An arginine on a strand of cystatin-B marks this site, reached by a salt bridge, hydrogen bonds and an aromatic ring from the starting antibody Fv. Around it, the target offers a partly charged helix, a valine-rich stretch and a short helical turn bearing a proline and a phenylalanine.

Target sequence: MAKVLSGGFTETMPATPEIRKICNEVKSQAEQKTNKKYVEFLALKYRSQVVAGTNYLIKVHAGGTSYLHLLVWRKLPFEGGNAVLTRVQEHHHKDDPLLPF

Starting Fv: VH: EVQLVQSGAEVKKPGASVKVSCKASGYFFSNYLIHWVRQAPGQGLEWIGGIIPLLDKTFYRRKFQGRVTMTADTSTSTVYMELSSLRSEDTAVYYCARPHARSPSPFAYWGQGTLVTVSS VL: DVQVTQSPSSLSASVGDRVTITCRSSQSVLDYYGTYYLSWYLHKPGKAPQLLIYEASNRESGVPDRFSGSGSGTDFTLTISSLQPEDFATYYCQQMGKNSITFGQGTKVEIK

The two are predicted to dock like this:
């Protein structure tokens, strides 16, 4: 059973192929919100919160020393199942903790 | 720990309504979908629908559309399922259930069940 | 609605037997992100269902390792490697798809 911490999110875990696919799905949405184009956009770590669907906090390496934290909502299958980028925090460091925002 | 505690058994006549409660504890009530599933005697499990308490948003299986109403009371952490125009085939054990912490699809936590008997 | 069909509907087995139950969905349960929304439950009369396997192959915490799930696409299998006395029950598969949550009709595992 996954440990659920304050705010209903799990502990921080390494990105999986599933999480990387979700991350790639929302890349263009992130580029729109930050007004930047990313050559590298690699999910490193994540936390999850099961709600109506699932919220993910994802740490993304976006080249060089550039790290982002994404808040992504993955809808239930019977609501379409797509991922929606809710919020972005730019200018994080590699080892900054994934905190709900 | 997560607990779902349901209201007691009910005996109803055809045409009546029944309202079953499911009180949740041990987690952030408003954040999780609560499902309802039933099992009629000699039959398998059947999903009825679910509710997202925070949004007061419901999903009903088409078969039950128009006869089922689900509501939530966040102040008491309780979900209600009301089934109207009861028929004898609605005799069943009714369960509330909550998804797994890691996956929205499986029902990891179940109430103890509420027997609803519909008889003339 | 997506149809989910279990096979067999019932079986008789002895303690120690290897038991295999199959579940076939009328449509793929694989979502775009690579998740199989297919779960397995054990259900005994008078008790709530118990989750055994989620996302096709993940064993729920506290479930003995004699239970395993496998499969992909539309065809899934629950295996009990060595049946124990407490495993005599009805087993259900469950899918979550784009329009429905459905359970298979159940497989009753009885003592021979």
């Amino acid at each position: 059973m996954a440990k659920v911490l304050s705010g209903g999110f799990t502990e921080t875990m390494p990105a999986t192929p599933e999480i990387r696919k979700i991350c790639n799905e929302v890349k263009s949405q992130a580029e729109q919100k930050t007004n930047k184009k990313y050559v590298e956009f690699l999910a490193l770590k994540y936390r999850s919160q099961v709600v109506a669907g699932t919220n993910y906090l994802i740490k993304v390496h976006a080249g060089g020393t550039s790290y982002l934290h994404l808040l992504v909502w993955r809808k239930l299958p019977f609501e379409g199942g797509n991922a929606v980028l809710t919020r972005v925090q730019e200018h994080h460091h590699k080892d900054d903790p994934l905190l709900p925002f | 720990e997560v607990q779902l505690v349901q209201s007691g058994a009910e005996v109803k006549k055809p045409g009546a309504s029944v309202k079953v409660s499911c009180k949740a504890s041990g987690y952030f009530f408003s954040n999780y979908l609560i499902h309802w599933v039933r099992q009629a005697p000699g039959q398998g499990l059947e999903w009825i629908g679910g509710i997202i308490p925070l949004l007061d948003k419901t999903f009903y299986r088409r078969k039950f559309q128009g006869r089922v109403t689900m509501t939530a009371d966040t102040s008491t952490s309780t979900v209600y399922m009301e089934l109207s125009s009861l028929r004898s085939e609605d005799t069943a054990v009714y369960y509330c259930a909550r998804p797994h912490a890691r996956s929205p699809s499986p029902f990891a936590y179940w109430g103890q069940g509420t027997l609803v008997t519909v008889s003339s | 609605d997506v149809q989910v069909t279990q096979s067999p509907s019932s079986l008789s087995a002895s303690v120690g037997d290897r038991v295999t139950i199959t579940c076939r969905s009328s449509q793929s349960v694989l979502d775009y992100y690579g998740t199989y929304y297919l779960s397995w439950y054990l259900h005994k009369p008078g008790k709530a269902p118990q989750l055994l396997i989620y996302e096709a192959s993940n064993r729920e915490s506290g479930v003995p390792d004699r239970f395993s799930g496998s499969g992909s696409g539309t065809d899934f299998t629950l295996t009990i490697s060595s049946l124990q006395p407490e495993d005599f029950a009805t087993y259900y598969c469950q899918q979550m798809g784009k329009n429905s949550i459905t359970f298979g009709q159940g497989t009753k595992v009885e003592i021979k």

All structures here are predicted, and every verdict on binding is computed from their interfaces rather than measured. Numbering is sequential along each chain. Binder residues carry HC or LC for the heavy or light chain, and unprefixed residues belong to the target. Each round modifies the reference, meaning the best design so far.

Round 1 makes the substitution LC Tyr33Phe in CDR-L1. The tyrosine lies against Lys21, Ile22, Glu25, Arg74 and Asn82 and hydrogen-bonds to the Ala83 backbone. Predicted binding is improved, and this becomes the reference. Phenylalanine keeps those neighbours and packs against Ala83, while HC Arg102 gains a hydrogen bond to the Ala2 backbone. The hydroxyl may cost more to strip of water than its bond repays.

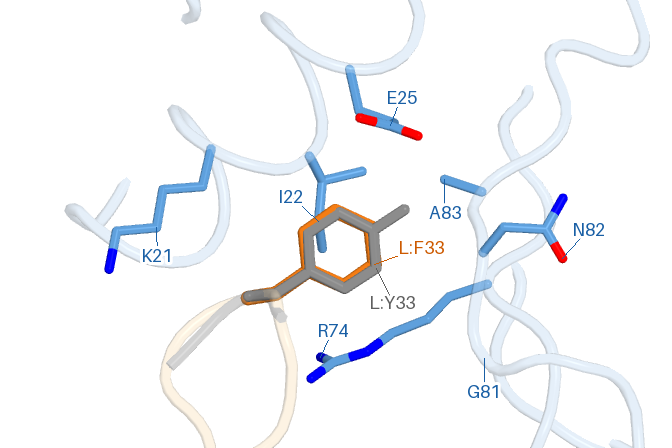
LC Tyr33Phe among Lys21, Ile22, Glu25, Arg74, Asn82 and Ala83, with the old side chain gray, the new one orange and target residues blue. Dashes in these pictures mark polar contacts in a single prediction; only those that persist from model to model count as bonds in the text.

Round 2 tries HC Ala101Pro/LC Gly97Ser. The CDR-H3 alanine grazes Val4 and Val50, and the CDR-L3 glycine brushes Pro77 and Phe78. The pair comes out behind in the prediction and is dropped. The binder cannot be placed reliably, so there are no new contacts to interpret. Either substitution could restrict the shapes available to its loop.

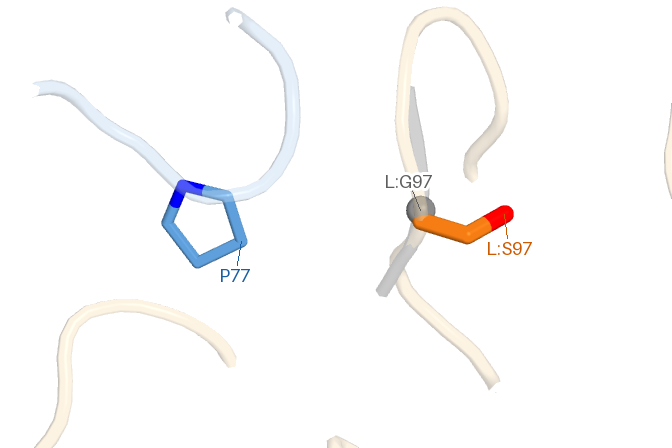
LC Gly97Ser beside target Pro77.

Round 3 combines HC Ser30Thr/HC Arg102His/LC Ser100Gly. The arginine, in CDR-H3, rests on Ala2 and Val4 and bonds to the Ala2 backbone. HC Ser30 has no lasting contact, and LC Ser100 just reaches Phe78. The combination is computed to be favorable and is carried forward. Histidine retains the arginine's contacts and adds Met1, while LC Tyr54 gains Met1 and LC Met96 gains Leu76. A compact ring may suit the target's N-terminus, although the three substitutions cannot be separated.

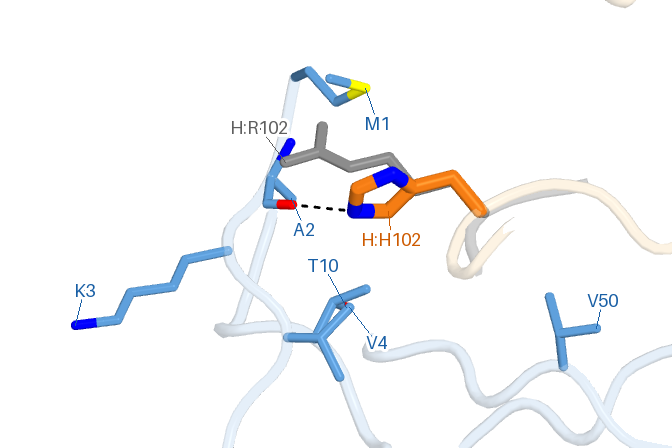
HC Arg102His with target Met1, Ala2, Lys3 and Val4.

Round 4 introduces HC Tyr32Arg/LC Glu60Asp. The CDR-H1 tyrosine sits against Val50, and the CDR-L2 glutamate skims Met1. This design is predicted to bind more tightly and becomes the reference. Arginine keeps the packing and adds a hydrogen bond to the Val50 backbone, while the aspartate has no stable target partner. That bond may contribute, but neither substitution is tested alone.

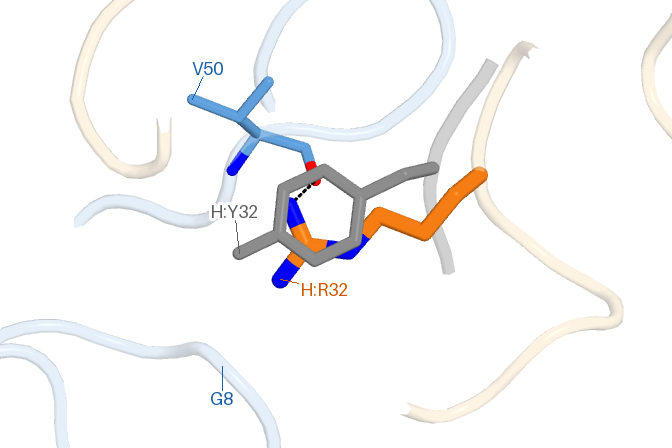
HC Tyr32Arg near target Gly8 and Val50.

Round 5 tests HC Leu33Ala in CDR-H1, where the leucine lightly touches Ala52 and Leu76. Predicted binding is reduced, so leucine stays. Alanine only grazes Val51, and HC Phe59 loses its contact with Glu79. The leucine probably fills space or supports neighbouring side chains more than its light contacts suggest.

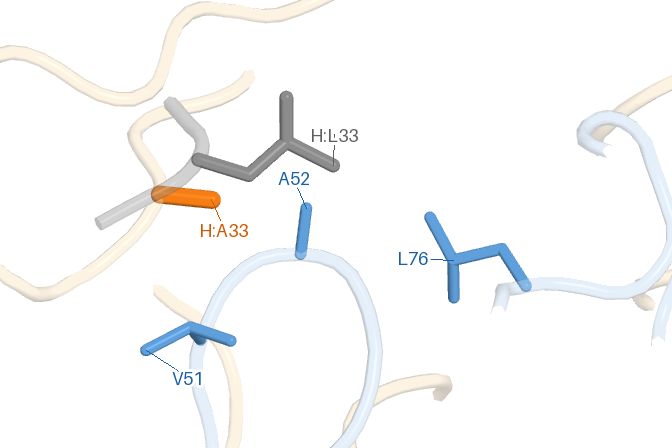
HC Leu33Ala with target Val51, Ala52 and Leu76.

Round 6 makes HC Arg32Tyr/HC His100Ser/LC Met96Leu. The arginine packs against and bonds to Val50, the histidine brushes it, and the CDR-L3 methionine covers Leu76, Pro77 and Phe78. Predicted binding is essentially unchanged, and the reference stands. Tyrosine loses the backbone bond, serine stays marginal and leucine keeps the methionine's partners. Elsewhere, HC Pro104 gains Val50 and LC Tyr37 gains Leu76, while HC Lys57 loses its salt bridge to Glu79. Gains and losses may cancel.

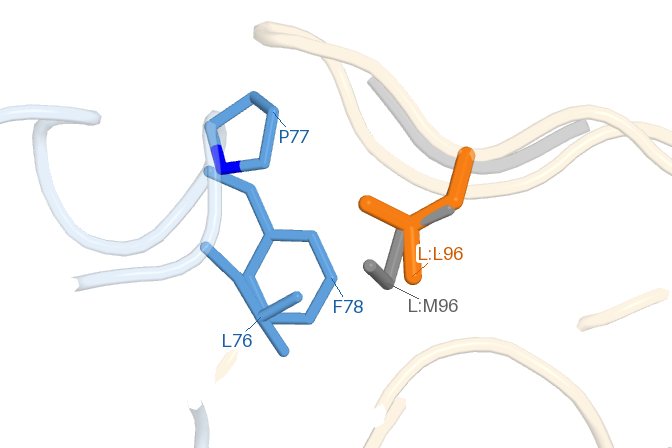
LC Met96Leu against target Leu76, Pro77 and Phe78.

Round 7 pairs HC Pro99Thr/LC Met96Leu. The CDR-H3 proline has only a glancing contact with Val50, and the methionine again lies across Leu76, Pro77 and Phe78. The pair comes out ahead in the prediction and is kept. Both new residues touch what the old ones did, and LC Tyr37 gains Leu76. The bond from HC Arg32 to Val50 and the salt bridge from HC Lys57 to Glu79 disappear, so neither seems essential. Leucine may fit this hydrophobic patch better, or threonine may relax CDR-H3, but the contacts do not settle which.

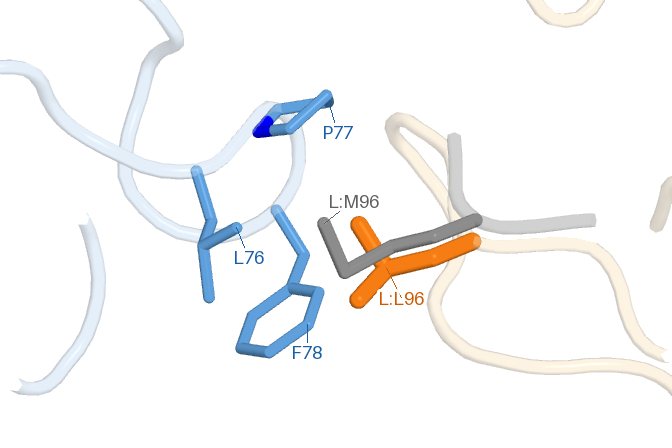
LC Met96Leu beside Leu76, Pro77 and Phe78 of the target.

Round 8 applies HC Asn31Ile/HC His102Arg/LC Phe33Tyr. The asparagine touches Val51 and shares a backbone hydrogen bond with Ala52. The histidine holds Met1, Ala2 and Val4, and the phenylalanine sits between the Lys21 helix and Arg74, Asn82 and Ala83. The design is predicted to bind more weakly and is discarded. Isoleucine keeps Val51 without the backbone bond, arginine leaves the N-terminus to graze Val50, and tyrosine bonds to Ala83 but loses Asn82. Any of these losses could outweigh a new contact between HC Phe28 and Gly7.

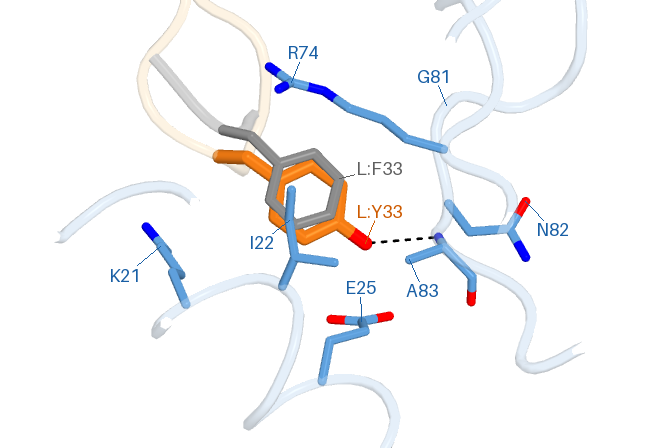
LC Phe33Tyr among target Lys21, Ile22, Glu25, Arg74, Asn82 and Ala83.

Round 9 tries HC Arg32Met/HC Ser103Ile. The arginine now lies along Val50 and Val51, and the serine just reaches Val50. The pair is computed to be unfavorable and is not retained. Methionine touches the same valines and isoleucine remains marginal, so the contacts leave this result unexplained.

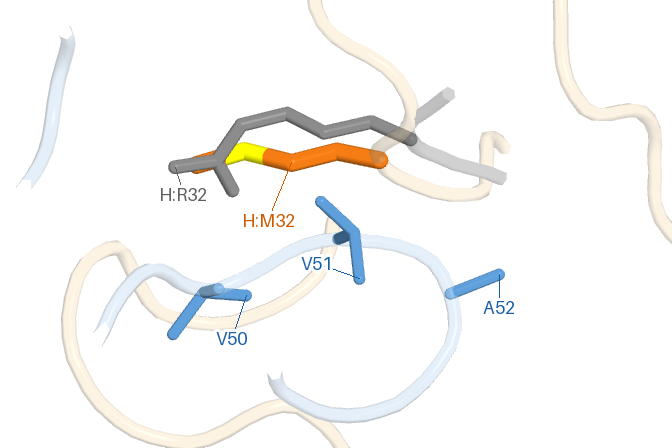
HC Arg32Met beside target Val50, Val51 and Ala52.

Round 10 makes LC Phe33Tyr/LC Gly100Thr. The phenylalanine occupies its pocket between the helix and Arg74, and the CDR-L3 glycine skims Phe78. Predicted binding is greatly reduced, and the reference holds. Tyrosine bonds to the Ala83 backbone but gives up Lys21 and Asn82, while threonine finds no steady contact. HC Lys57 regains its salt bridge to Glu79. Poorer ring packing and a branched residue at a glycine position may both contribute.

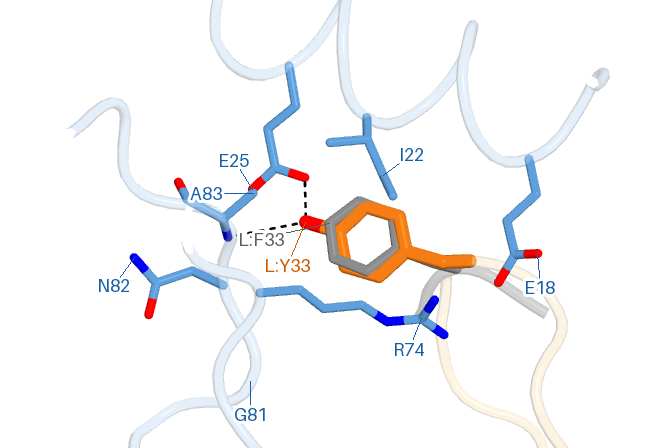
LC Phe33Tyr with target Glu18, Ile22, Glu25, Arg74 and Ala83.

Round 11 tests HC Pro104Gln, at a CDR-H3 proline resting on Gly53 and Leu76. It comes out far behind in the prediction, so proline stays. Glutamine keeps both partners and bonds to the Gly53 backbone, and polar links return from HC Arg32 to Val50, HC Lys57 to Glu79 and LC Tyr37 to Arg74. However, HC Leu33 loses its packing with Ala52, LC Tyr32 with Lys21, and LC Tyr37 with Leu76. The rigid proline probably maintains a close fit that extra polar bonds cannot replace.

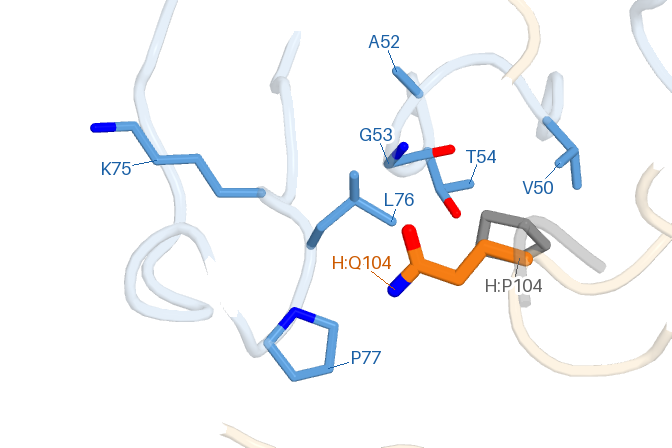
HC Pro104Gln near target Ala52, Gly53, Thr54 and Leu76.

Round 12 combines HC Leu33Ala/LC Phe33Tyr/LC Lys98Tyr. In this reference the leucine contacts Ala52 and Phe78, the phenylalanine fills its pocket beside Arg74, and the lysine grazes Pro77 and Phe78. The set is computed to be strongly unfavorable and is dropped. Alanine no longer reaches Phe78, LC Tyr33 again bonds to Ala83 and loses Asn82, and LC Tyr98 settles on Pro77. Other losses include the HC Asn31 bond to Ala52 and the HC His102 contact with Val4. The first two substitutions are likely contributors, since rounds 5 and 1 disfavor those residues individually.

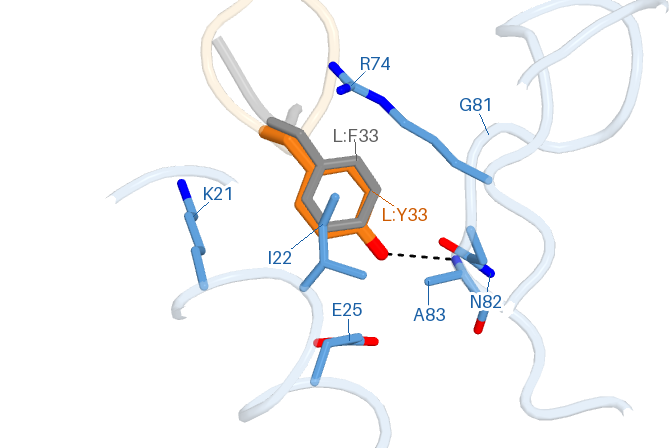
LC Phe33Tyr surrounded by target Lys21, Ile22, Glu25, Arg74 and Ala83.

Round 13 introduces HC His102Arg/LC Phe33Tyr/LC Gly100Ser, at residues touching the N-terminus, the Arg74 pocket and, faintly, Phe78. Binding is predicted to be weaker, and none is adopted. Arginine keeps Met1 and the Ala2 bond but loses Val4, and serine makes no lasting contact. Tyrosine bonds to both Glu25 and Ala83 while losing Asn82. The effects are mixed together, but added hydrogen bonds again appear not to repay lost packing.

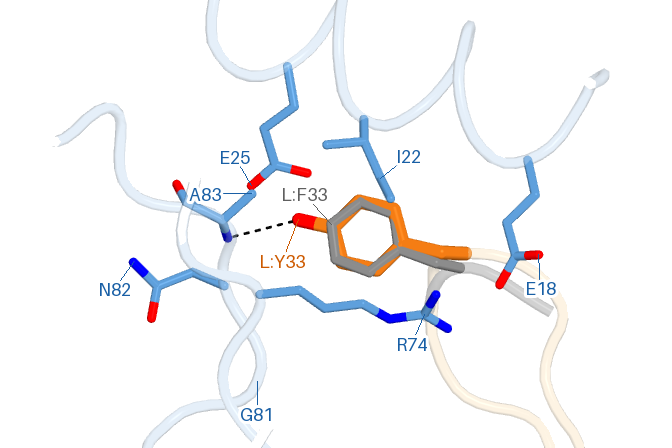
LC Phe33Tyr near target Ile22, Glu25, Arg74, Asn82 and Ala83.

Round 14 makes HC Arg32Ile, where the arginine lies against Val50 and Val51. The prediction is about level, and the reference keeps arginine. Isoleucine covers the same valines, suggesting that nonpolar contact suffices here without a positive charge. This tolerance casts some suspicion on HC Ser103Ile in round 9, though methionine is never tested alone.

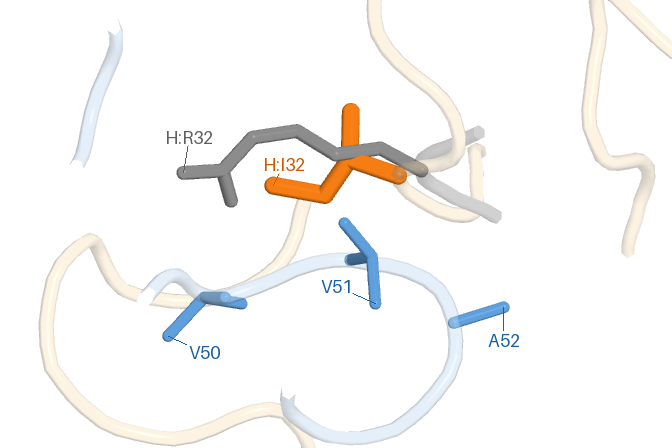
HC Arg32Ile against target Val50, Val51 and Ala52.

Round 15 tests LC Phe33Asp, replacing the ring that contacts Lys21, Ile22, Glu25, Arg74, Asn82 and Ala83. The design is predicted to bind far more weakly and is set aside. Aspartate merely brushes Glu18 and Arg74. LC Tyr32 picks up Arg74 but loses its backbone bond to Lys21, and LC Thr35 loses its bonds to Glu18 and Arg74. A short carboxylate probably leaves the pocket unfilled, and nearby Glu18 and Glu25 may offset any attraction to Arg74.

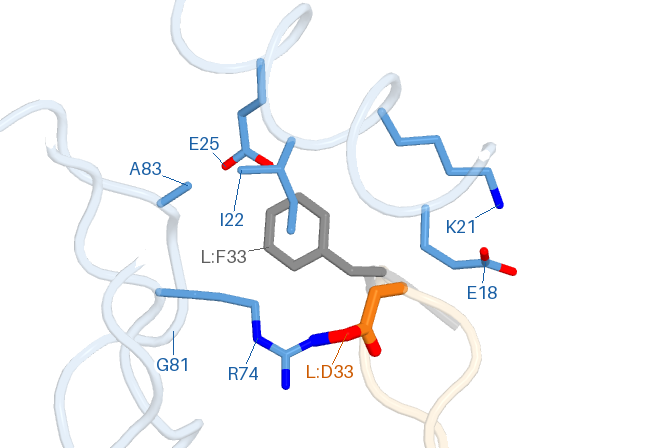
LC Phe33Asp among target Glu18, Lys21, Ile22, Glu25 and Arg74.

Round 16 tries LC Tyr32Val. This tyrosine leans on Lys21 and hydrogen-bonds to it through its own backbone. Predicted binding is about unchanged, so the reference remains. Valine makes only slight contact with Lys21 and Gly81, which suggests that this ring contributes much less than its neighbour, LC Phe33.

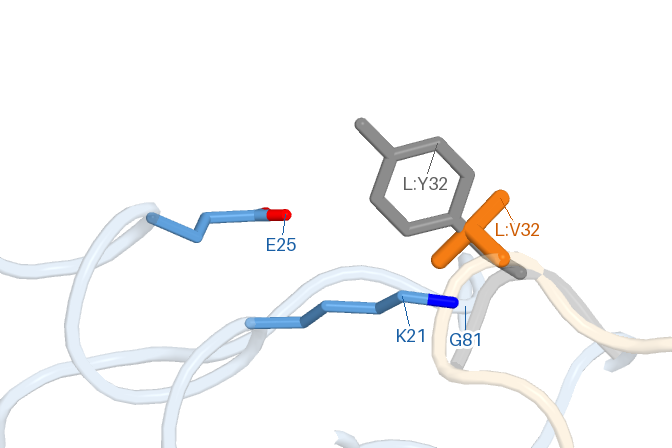
LC Tyr32Val with target Lys21, Glu25 and Gly81.

Round 17 pairs HC Phe59Ile/LC Tyr32Glu. The CDR-H2 phenylalanine contacts Phe78 and Glu79, and the tyrosine engages Lys21. The pair is computed to be roughly neutral and is not carried forward. Isoleucine retains only Phe78, while glutamate gives up Lys21 and sits near the like-charged Glu25. Both positions seem tolerant, perhaps because the Phe78 contact survives and water screens the repulsion.

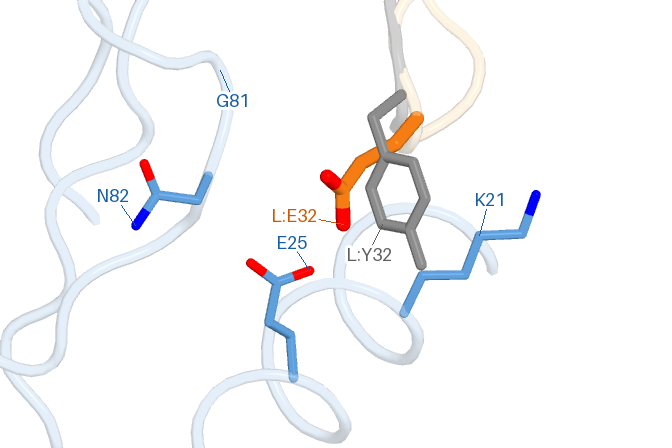
LC Tyr32Glu near target Lys21, Glu25, Gly81 and Asn82.

Round 18 makes LC Lys98Arg in CDR-L3, where the lysine skims Pro77 and Phe78. It comes out about even in the prediction, and lysine stays. Arginine rests against Pro77, but that contact, with the charge conserved, apparently adds little.

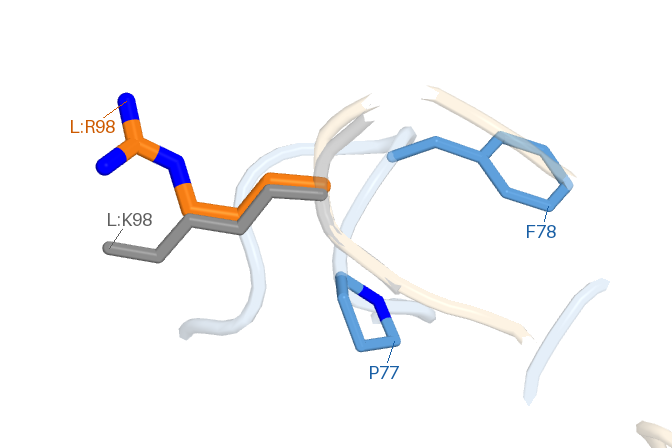
LC Lys98Arg beside target Pro77 and Phe78.

The best design overall is the reference from round 7, predicted to bind far more tightly than the start. It carries HC Ser30Thr/Tyr32Arg/Pro99Thr/Arg102His and LC Tyr33Phe/Glu60Asp/Met96Leu/Ser100Gly.

Final Fv: VH: EVQLVQSGAEVKKPGASVKVSCKASGYFFTNRLIHWVRQAPGQGLEWIGGIIPLLDKTFYRRKFQGRVTMTADTSTSTVYMELSSLRSEDTAVYYCARTHAHSPSPFAYWGQGTLVTVSS VL: DVQVTQSPSSLSASVGDRVTITCRSSQSVLDYFGTYYLSWYLHKPGKAPQLLIYEASNRDSGVPDRFSGSGSGTDFTLTISSLQPEDFATYYCQQLGKNGITFGQGTKVEIK

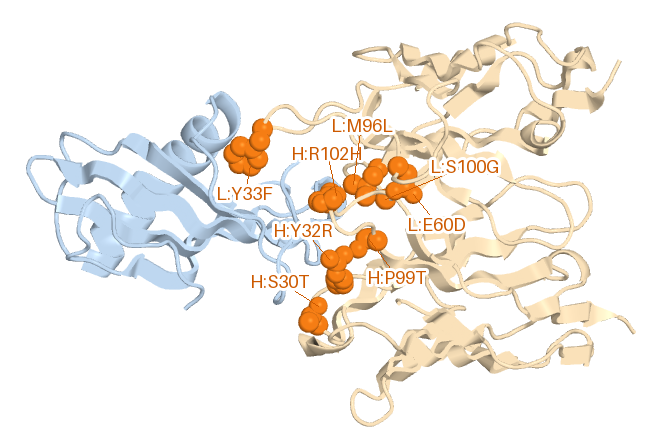
The whole final complex, with the target pale blue, the binder pale orange and side chains that differ from the start as orange spheres.

Against this target, the predictions favor close nonpolar packing. Single substitutions give the clearest support to phenylalanine at LC 33, between the Lys21 helix and Arg74, proline at HC 104, over Gly53 and Leu76, and leucine at HC 33, beside Ala52 and Phe78. Grouped substitutions point less certainly to histidine at HC 102 for the N-terminus, an aliphatic side chain at LC 96 for Leu76 through Phe78, and glycine at LC 97 and LC 100. The best model also holds Arg74 through LC Asp31 and LC Thr35, neither of which is varied, and bonds to the Ala52 backbone through HC Asn31.

HC 32, HC 59, LC 32 and LC 98 each accept some change with little predicted effect. The predictions argue against a hydroxyl or carboxylate at LC 33, glutamine at HC 104 and trimming HC 33 to alanine. They also give little reason to pursue the Glu79 salt bridge, or extra hydrogen bonds, at the expense of packing.